Designing a minibinder against a MerR family regulator

A surface that mixes greasy patches with charged side chains poses two problems at once: a binder must cover the nonpolar parts closely without stranding a charge away from water. This helical site on a bacterial MerR family transcriptional regulator is such a surface. The structures and outcomes described here all come from computation, not from measurement.

The target sequence is: MRHYHRLGLVEEPERDHSGYRRYGSTDLLRLVQVRTLAAAGVPLAEIADLLDAEPEAFAAAVADVQRRLTEQIEELTARRDTLHRLAHEDRVLLPDRACAILERLADVGFTPDYVASQREALVLFRALIPEGFDHFLTQLEHRLDDPEFIEVTKSTWNARSWKPNDPRLDALASALCDKLLANRELLTIPDEFLARPDANTRYGLINHHRDDESPTIARLKALIETKLRAAGIDVPRH

The starting binder, 76 residues long, is: SIEEFLKSGSGGSSDVLFILFQLNFQSMIKRFKKKVKDEIKKSTSPEDFEKKFDKELEEFKKEFISNFYIYFGFLS

A model of the two together, with the target as the first chain:
């Protein structure tokens, strides 16, 4: 009680001609209400004005506190839900089919770090484009039956850690270009399948330089562009 | 149909495009994780971090959908 008087949270009894002011049930009720707001986390500075508030103003102030607390709960809930989507502990984010694919990656000789990276990518893919997830799994399953795909994937993944002048890059770029040239029609999307005016070519996977990609992958893509142009492909410039 | 078009791919050429899409996806994930880690270190309050996290997540979503479009060629 003494602390609240020093902070101005409880008014000293008003002195009339006899010095008596009832410290009545109304004053005690307001003190209990102020203590209740403080216990709910309302800053004492905000509470001070409520000691003298009329009933309607007090009710409005309590409603505002409740609204702010509700907003905080919603924000914390959203943060918790984001963490659940990103957390690796919730393994139910992947169906059995995806888990079986991750086991196949290990069985065909991909490293544990690669498998962990793919698990993370599948969780994010499912969260971002759930309607395309099963189709993506089908494409991945089909390719894991092909030893040549597995070896090219391992080589391209390892190239991410090579120096940009690594002599192996030219041979890798040539191997990738030979595969692209085997069916040039797949470098474009037929107009009847376009969802957007600017999505009419798959060259964007090759000729669009990303700020965040490794210098070695940027070099690999540049080599692919050069080799495709040398083979007569009109690769658009970006 | 688009499903028949995608399933009928020519193996080798389709494989290269698939690998490039996955490389871009992995690069985007690595960048997003780095940005979130850096924002934790720089954030002045939980609210400041939440705003920056949500901004980075939205940029990541937009870029991922753009790359998905380039490889698959459709969205409805």
């Amino acid at each position: 009680m003494r602390h609240y008087h020093r902070l101005g949270l409880v008014e000293e009894p008003e002195r009339d001609h006899s010095g008596y002011r009832r410290y009545g049930s109304t004053d005690l009720l307001r003190l209990v209400q102020v203590r209740t707001l403080a216990a709910a986390g309302v800053p004492l500075a905000e509470i001070a004005d409520l000691l003298d508030a009329e009933p309607e103003a007090f009710a409005a102030a309590v409603a505002d506190v409740q609204r702010r607390l509700t907003e905080q709960i919603e924000e914390l809930t959203a943060r918790r839900d984001t963490l659940h989507r990103l957390a690796h502990e919730d393994r139910v984010l992947l169906p059995d089919r995806a888990c079986a694919i991750l086991e196949r990656l290990a069985d065909v000789g991909f490293t544990p770090d690669y498998v962990a990276s793919q698990r993370e990518a599948l969780v994010l893919f499912r969260a971002l484009i759930p309607e395309g997830f099963d189709h993506f799994l089908t494409q991945l399953e089909h390719r894991l039956d092909d030893p040549e795909f597995i070896e090219v994937t391992k080589s391209t993944w390892n190239a991410r850690s090579w120096k940009p002048n690594d002599p192996r890059l030219d041979a890798l770029a040539s191997a990738l270009c030979d595969k692209l040239l085997a069916n040039r029609e797949l470098l474009t999307i037929p107009d009847e399948f376009l969802a957007r005016p600017d999505a009419n070519t798959r060259y964007g996977l090759i000729n669009h330089h990303r700020d965040d990609e490794s210098p070695t992958i940027a070099r690999l893509k540049a080599l692919i562009e050069t080799k495709l142009r040398a083979a007569g492909i009109d690769v658009p410039r970006h | 149909s688009i499903e028949e078009f995608l399933k009928s791919g020519s193996g080798g050429s389709s494989d290269v495009l698939f690998i490039l899409f996955q490389l871009n996806f992995q690069s985007m994930i690595k960048r997003f994780k780095k940005k979130v880690k850096d924002e934790i270190k720089k954030s002045t309050s939980p609210e400041d971090f939440e705003k920056k996290f949500d901004k980075e997540l939205e940029e990541f979503k937009k870029e991922f959908i753009s790359n998905f479009y380039i490889y698959f060629g459709f969205l409805s």

The binder's second helix supplies most of the contacts, with its first and third helices alongside. Every mutation is in the binder, and each variant is compared with the parent sequence, the best design up to that point.

The variant D15E, F18W, S27N is predicted to impair binding. The tryptophan keeps the phenylalanine's contacts with target F136, L140, R143 and F149 and adds Q139, while N27 settles against target E213. The longer acid at position 15 loses its salt bridge to target R143 yet stays near the negative D146, a possible cost.

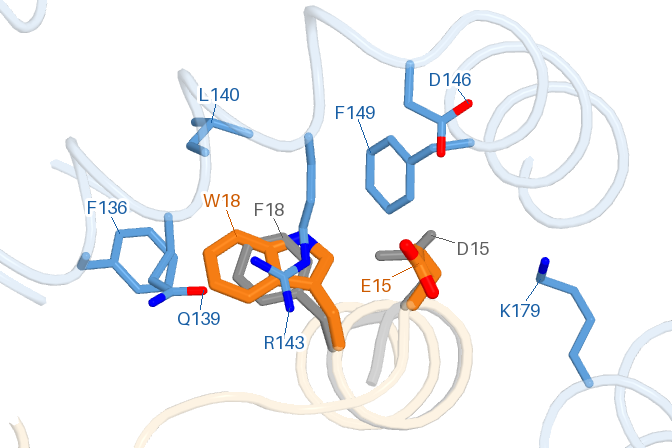
F18W and D15E are shown near target F136, R143, D146 and F149, with old side chains gray, new ones orange and target residues blue. Only one of the repeated predictions is pictured each time, with dashes for its possible hydrogen bonds; a bond that most other predictions lack is treated as absent in the text.

The calculation strongly disfavors K61V, E63D, F64D, Y69S and finds no reliable placement for the binder. In the parent, F64 lies against target F125, L128 and I129, K61 touches L128, and E63 pairs with target R210. Putting a carboxylate on that nonpolar patch is a likely liability, though the other mutations may contribute.

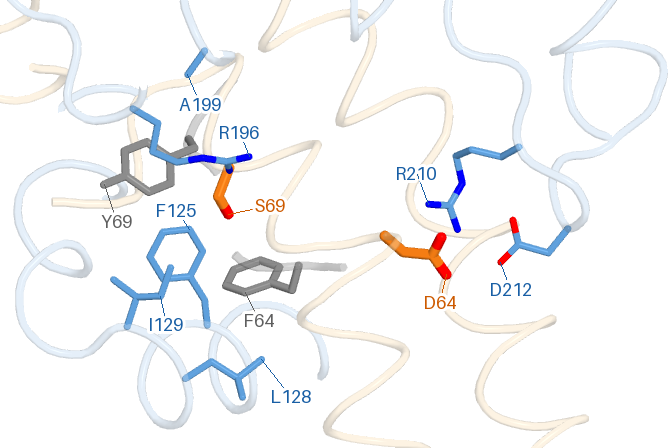
F64D and Y69S are laid onto the earlier design's pose, with target F125, L128 and I129 among the residues drawn.

D15E, E63K, Y71K is predicted to impair binding severely, leaving the complex uncertain. E63K turns a partner of target R210 into a like charge. Y71K removes a ring that rests on target L205 and hydrogen bonds to Q139. The extra positive charge may suit this arginine-rich region poorly.

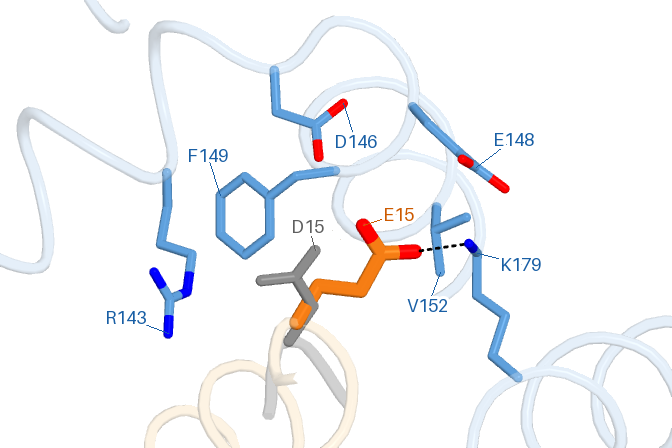
D15E is shown with target R143, D146, F149 and K179.

With F18H, I29L, E50D, predicted binding weakens. The smaller, more polar histidine loses target L140, and L29 trades target A121 and L124 for E120. D50 gains a salt bridge to target R79, but this apparently does not repay the lost nonpolar contact.

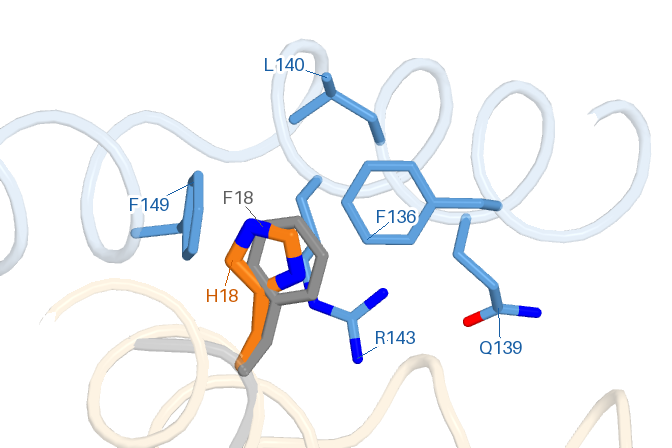
F18H is shown among target F136, Q139, L140, R143 and F149.

The pair F18H, N24F is heavily disfavored, and no dependable binding geometry emerges. Histidine again replaces a hydrophobic ring, while phenylalanine cannot make the hydrogen bond from binder N24 to target K221. Both positions plausibly become worse matches for their surroundings.

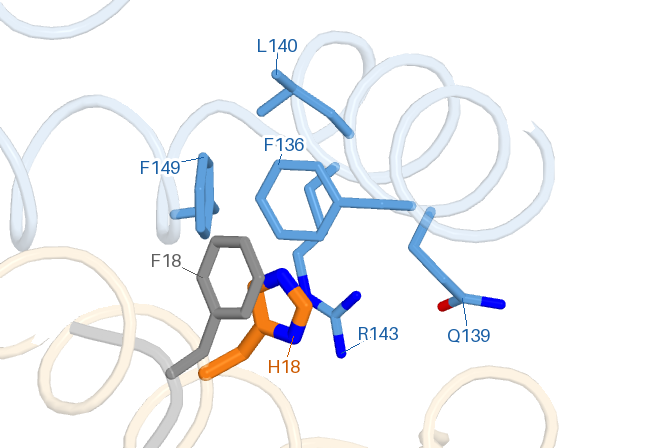
F18H is drawn beside target F136, L140, R143 and F149.

S13I, K33Y, I65L is predicted to impair binding greatly, and the model cannot place the binder with confidence. Binder S13 had hydrogen bonded to the backbone of target K179 and N183, where a branched isoleucine may fit badly. K33Y gives up a salt bridge to target E120, whereas I65 had only grazed the target.

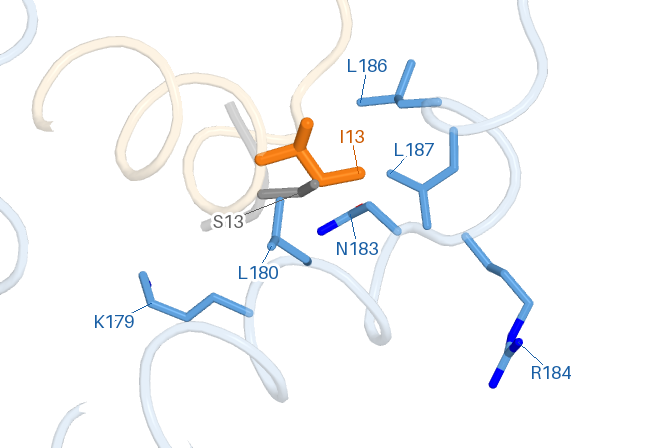
S13I is shown near target K179, L180 and N183.

For L17N, I19V the calculation is again strongly unfavorable, with no well-defined complex. Binder L17 had nestled among target L180, L186, R202 and L205, and I19 against F149, V152 and T156. Making one polar and shortening the other probably erodes the hydrophobic center of the interface.

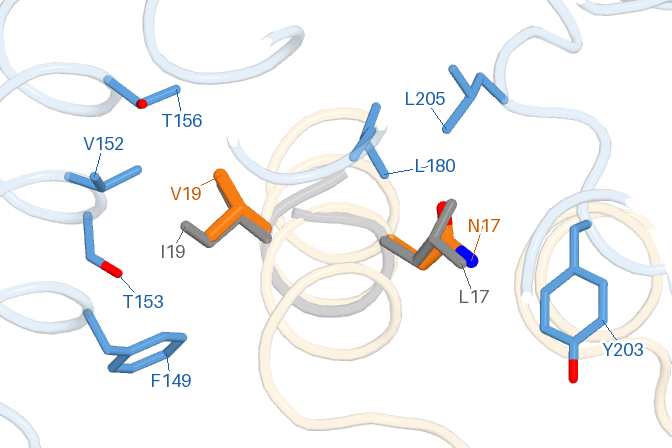
I19V and L17N are shown with target F149, V152, T156, L180 and L205.

L6Q, S13Q, F25Y, Q26D is disfavored by the calculation. Q13 reaches target L180, L186 and L187, and D26 exchanges a hydrogen bond to target S117 for a salt bridge to R160. However, Q6 lets go of target H135, and binder positions 21 and 25 both lose target F125. The gains seem not to offset these losses.

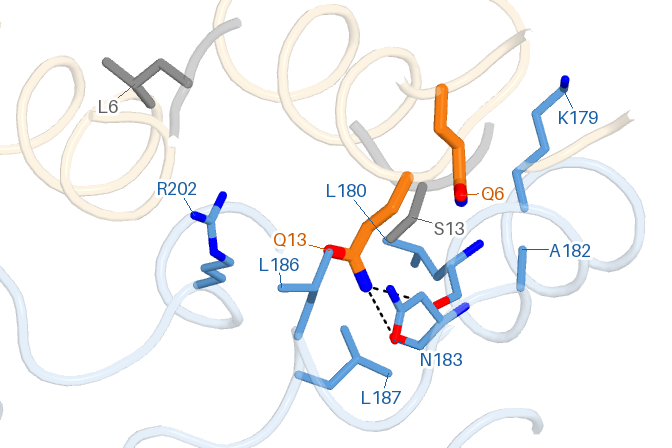
S13Q and L6Q are shown in a view that includes target K179, L180, N183 and L186.

L20F, N24T, Q26H, I70R is predicted to improve binding and becomes the parent sequence. Where the leucine touched target I206, F20 reaches L176, K221 and I224, suggesting room for a large ring. T24 hydrogen bonds to target R210 in place of K221, and H26 bonds to S117 while staying against W157. R70 retains little of the isoleucine's contact. The binder also shifts as a whole, so no single mutation can take the credit.

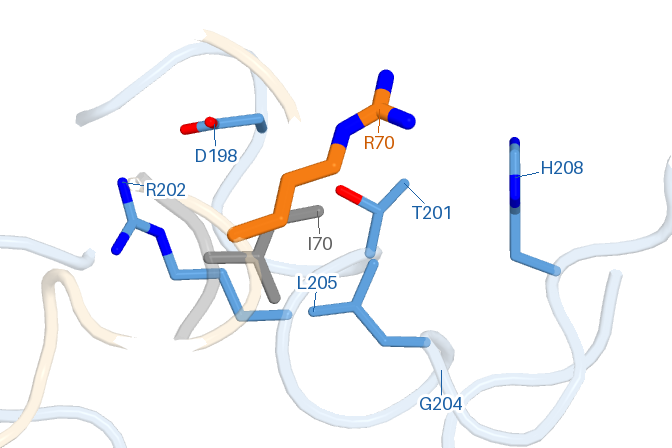
I70R is shown near target T201, R202, G204, L205 and H208.

A large predicted loss of binding follows F18N, T24E, with no trustworthy docked structure. Asparagine is too small and polar to replace the ring lying against target F136, L140 and F149, which may explain the result. The change to T24, a hydrogen-bond partner of target R210, cannot be judged separately.

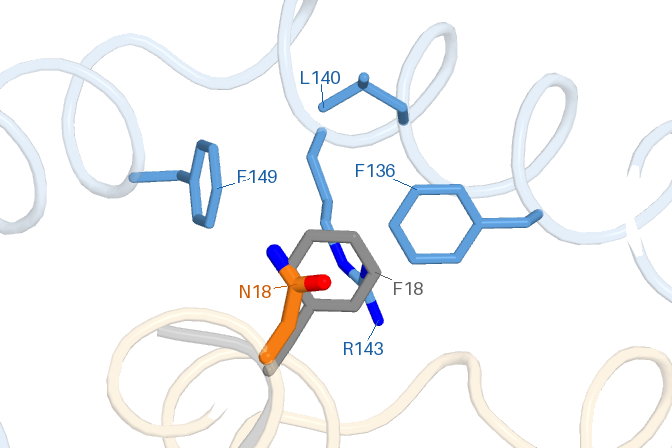
F18N is shown with target F136, L140, R143 and F149.

F18W, Q22N, S27N, L75K leaves predicted binding essentially unchanged, so the parent stays. W18 adds target Q139, while N22 and N27 lose hydrogen bonds to target Y114 and R210, respectively. K75 makes no lasting contact. Gains and losses may simply cancel.

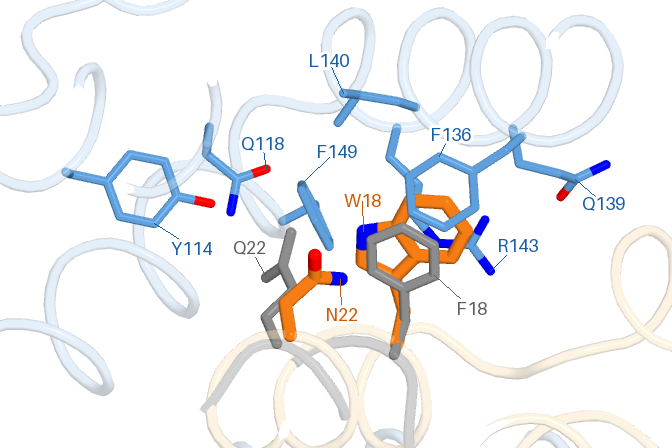
F18W and Q22N are shown with target Y114, Q118, F136, Q139 and F149.

The calculation favors F18W, F60L, and both mutations are carried forward. W18 gains target Q139 and gives up L140, while L60 keeps the old contacts with target L124 and L128. Elsewhere, binder F20 picks up target I217, and binder F32 and L57 reach L124 and L128. The benefit may lie in this wider repacking, since tryptophan has also appeared in variants that brought no gain.

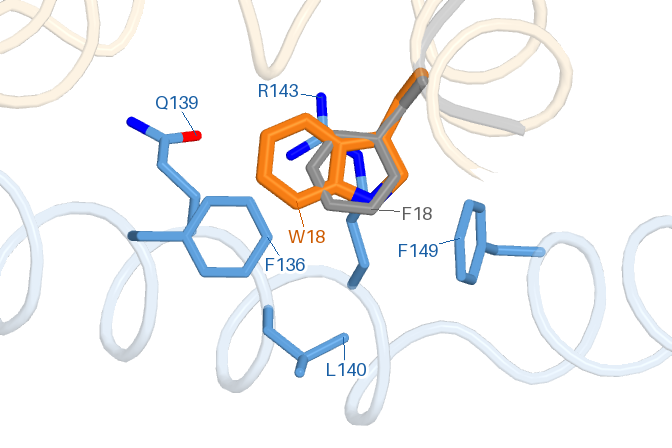
F18W is shown among target F136, Q139, L140, R143 and F149.

I2V, L23F, H26T, R70S is predicted to impair binding. V2 keeps target I129, F23 adds T156 and R160, and S70 forms a backbone hydrogen bond with G204. Against this, T26 loses the hydrogen bond to target S117 and hardly reaches W157, and binder T24 and L60 lose contacts too. The small threonine probably covers its site less well than histidine.

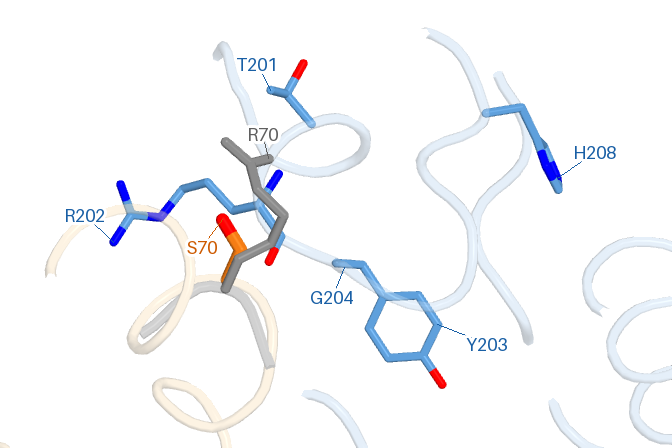
R70S is shown near target T201, R202, G204 and H208.

Predicted binding falls sharply with F20M, F32L. Binder F20 had filled a pocket formed by target L176, I217, L220, K221 and I224, but methionine touches only K221. L32 also loses target L124. The emptied pocket is the likeliest cause, suggesting that shape matters here as well as hydrophobicity.

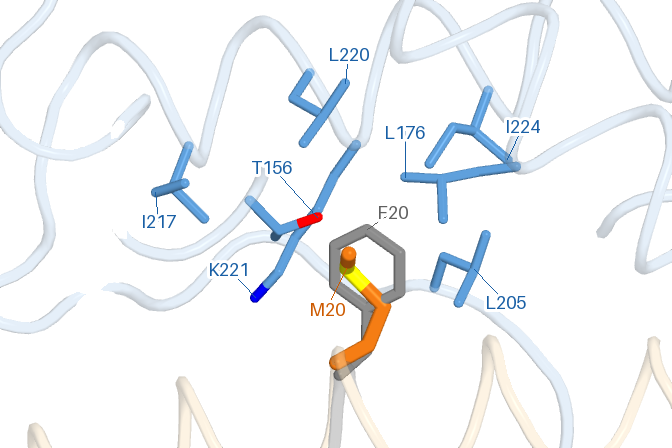
F20M is shown with target L176, I217, L220, K221 and I224.

E3V, T24D, S27N is favored by the calculation and becomes the parent sequence. D24 turns a simple contact with target R210 into a salt bridge, although it sits near the negative E213. N27 comes to rest on target D212, and V3 removes a negative charge next to target E131. Better charge matching is a reasonable explanation for the combined gain.

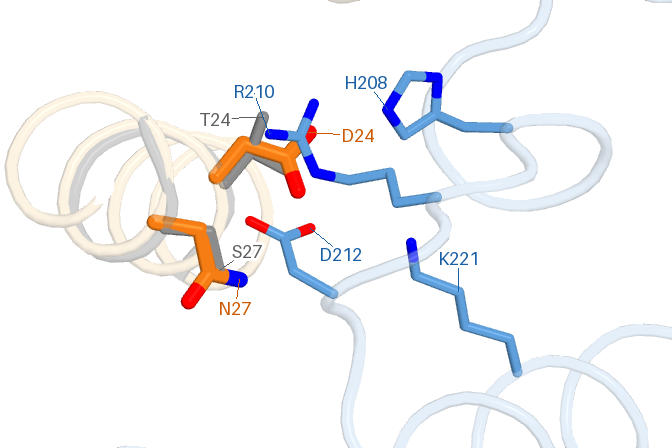
T24D and S27N are shown with target H208, R210, D212 and K221.

D15E, Y69E, F74G makes no appreciable difference to predicted binding and is not kept. E15 loses the salt bridge to target R143 but retains one to K179, so the R143 pairing appears dispensable here. E69, like the tyrosine, has no steady contact. G74 gives up target F193 and Y203, while binder G73 gains a backbone hydrogen bond to target R202, perhaps in compensation.

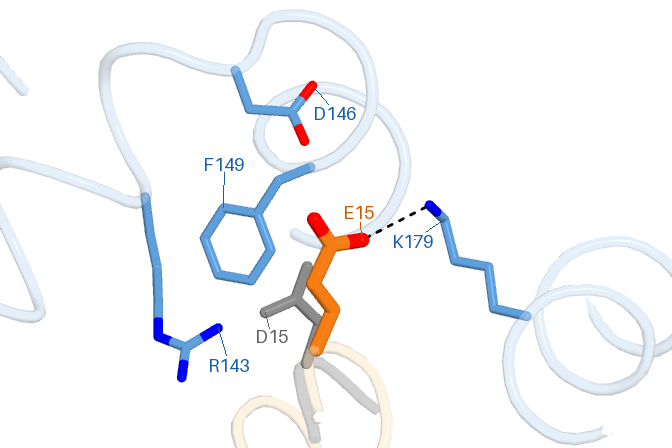
D15E is shown near target R143, D146, F149 and K179.

The best design carries E3V, F18W, L20F, N24D, Q26H, S27N, F60L and I70R relative to the start. It is predicted to bind far better, with a confidently modelled interface.

Its sequence is: SIVEFLKSGSGGSSDVLWIFFQLDFHNMIKRFKKKVKDEIKKSTSPEDFEKKFDKELEELKKEFISNFYRYFGFLS

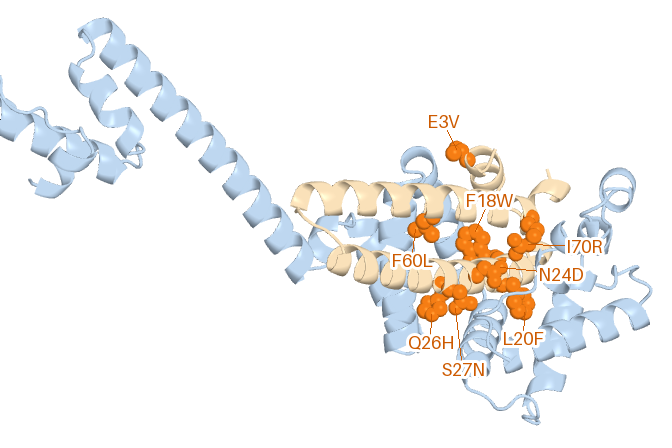
The whole final complex is shown with the target pale blue, the binder pale orange and side chains that differ from the start as orange spheres.

Because the mutations came in groups, the lessons for individual positions are inferences. The predictions favor a hydrophobic center on the binder's second helix: phenylalanine at 20 in the pocket of target L176, L220 and I224, tryptophan or phenylalanine at 18 against target F136 and F149, and full-sized aliphatic side chains at 17 and 19. On the third helix, they favor nonpolar residues at 60 and 64 over target L124, F125, L128 and I129, and retain Y71 against target L205.

Around this center, the predictions favor matched polar partners: aspartate at 24 for target R210, histidine at 26 for S117 and W157, an acid at 15 for K179, and lysine at 33 for E120. They argue against small or polar residues at 17 and 18, a flexible chain in place of the ring at 20, and a charge at 64. New contacts at the edges are generally not predicted to make up for nonpolar contact lost in the middle.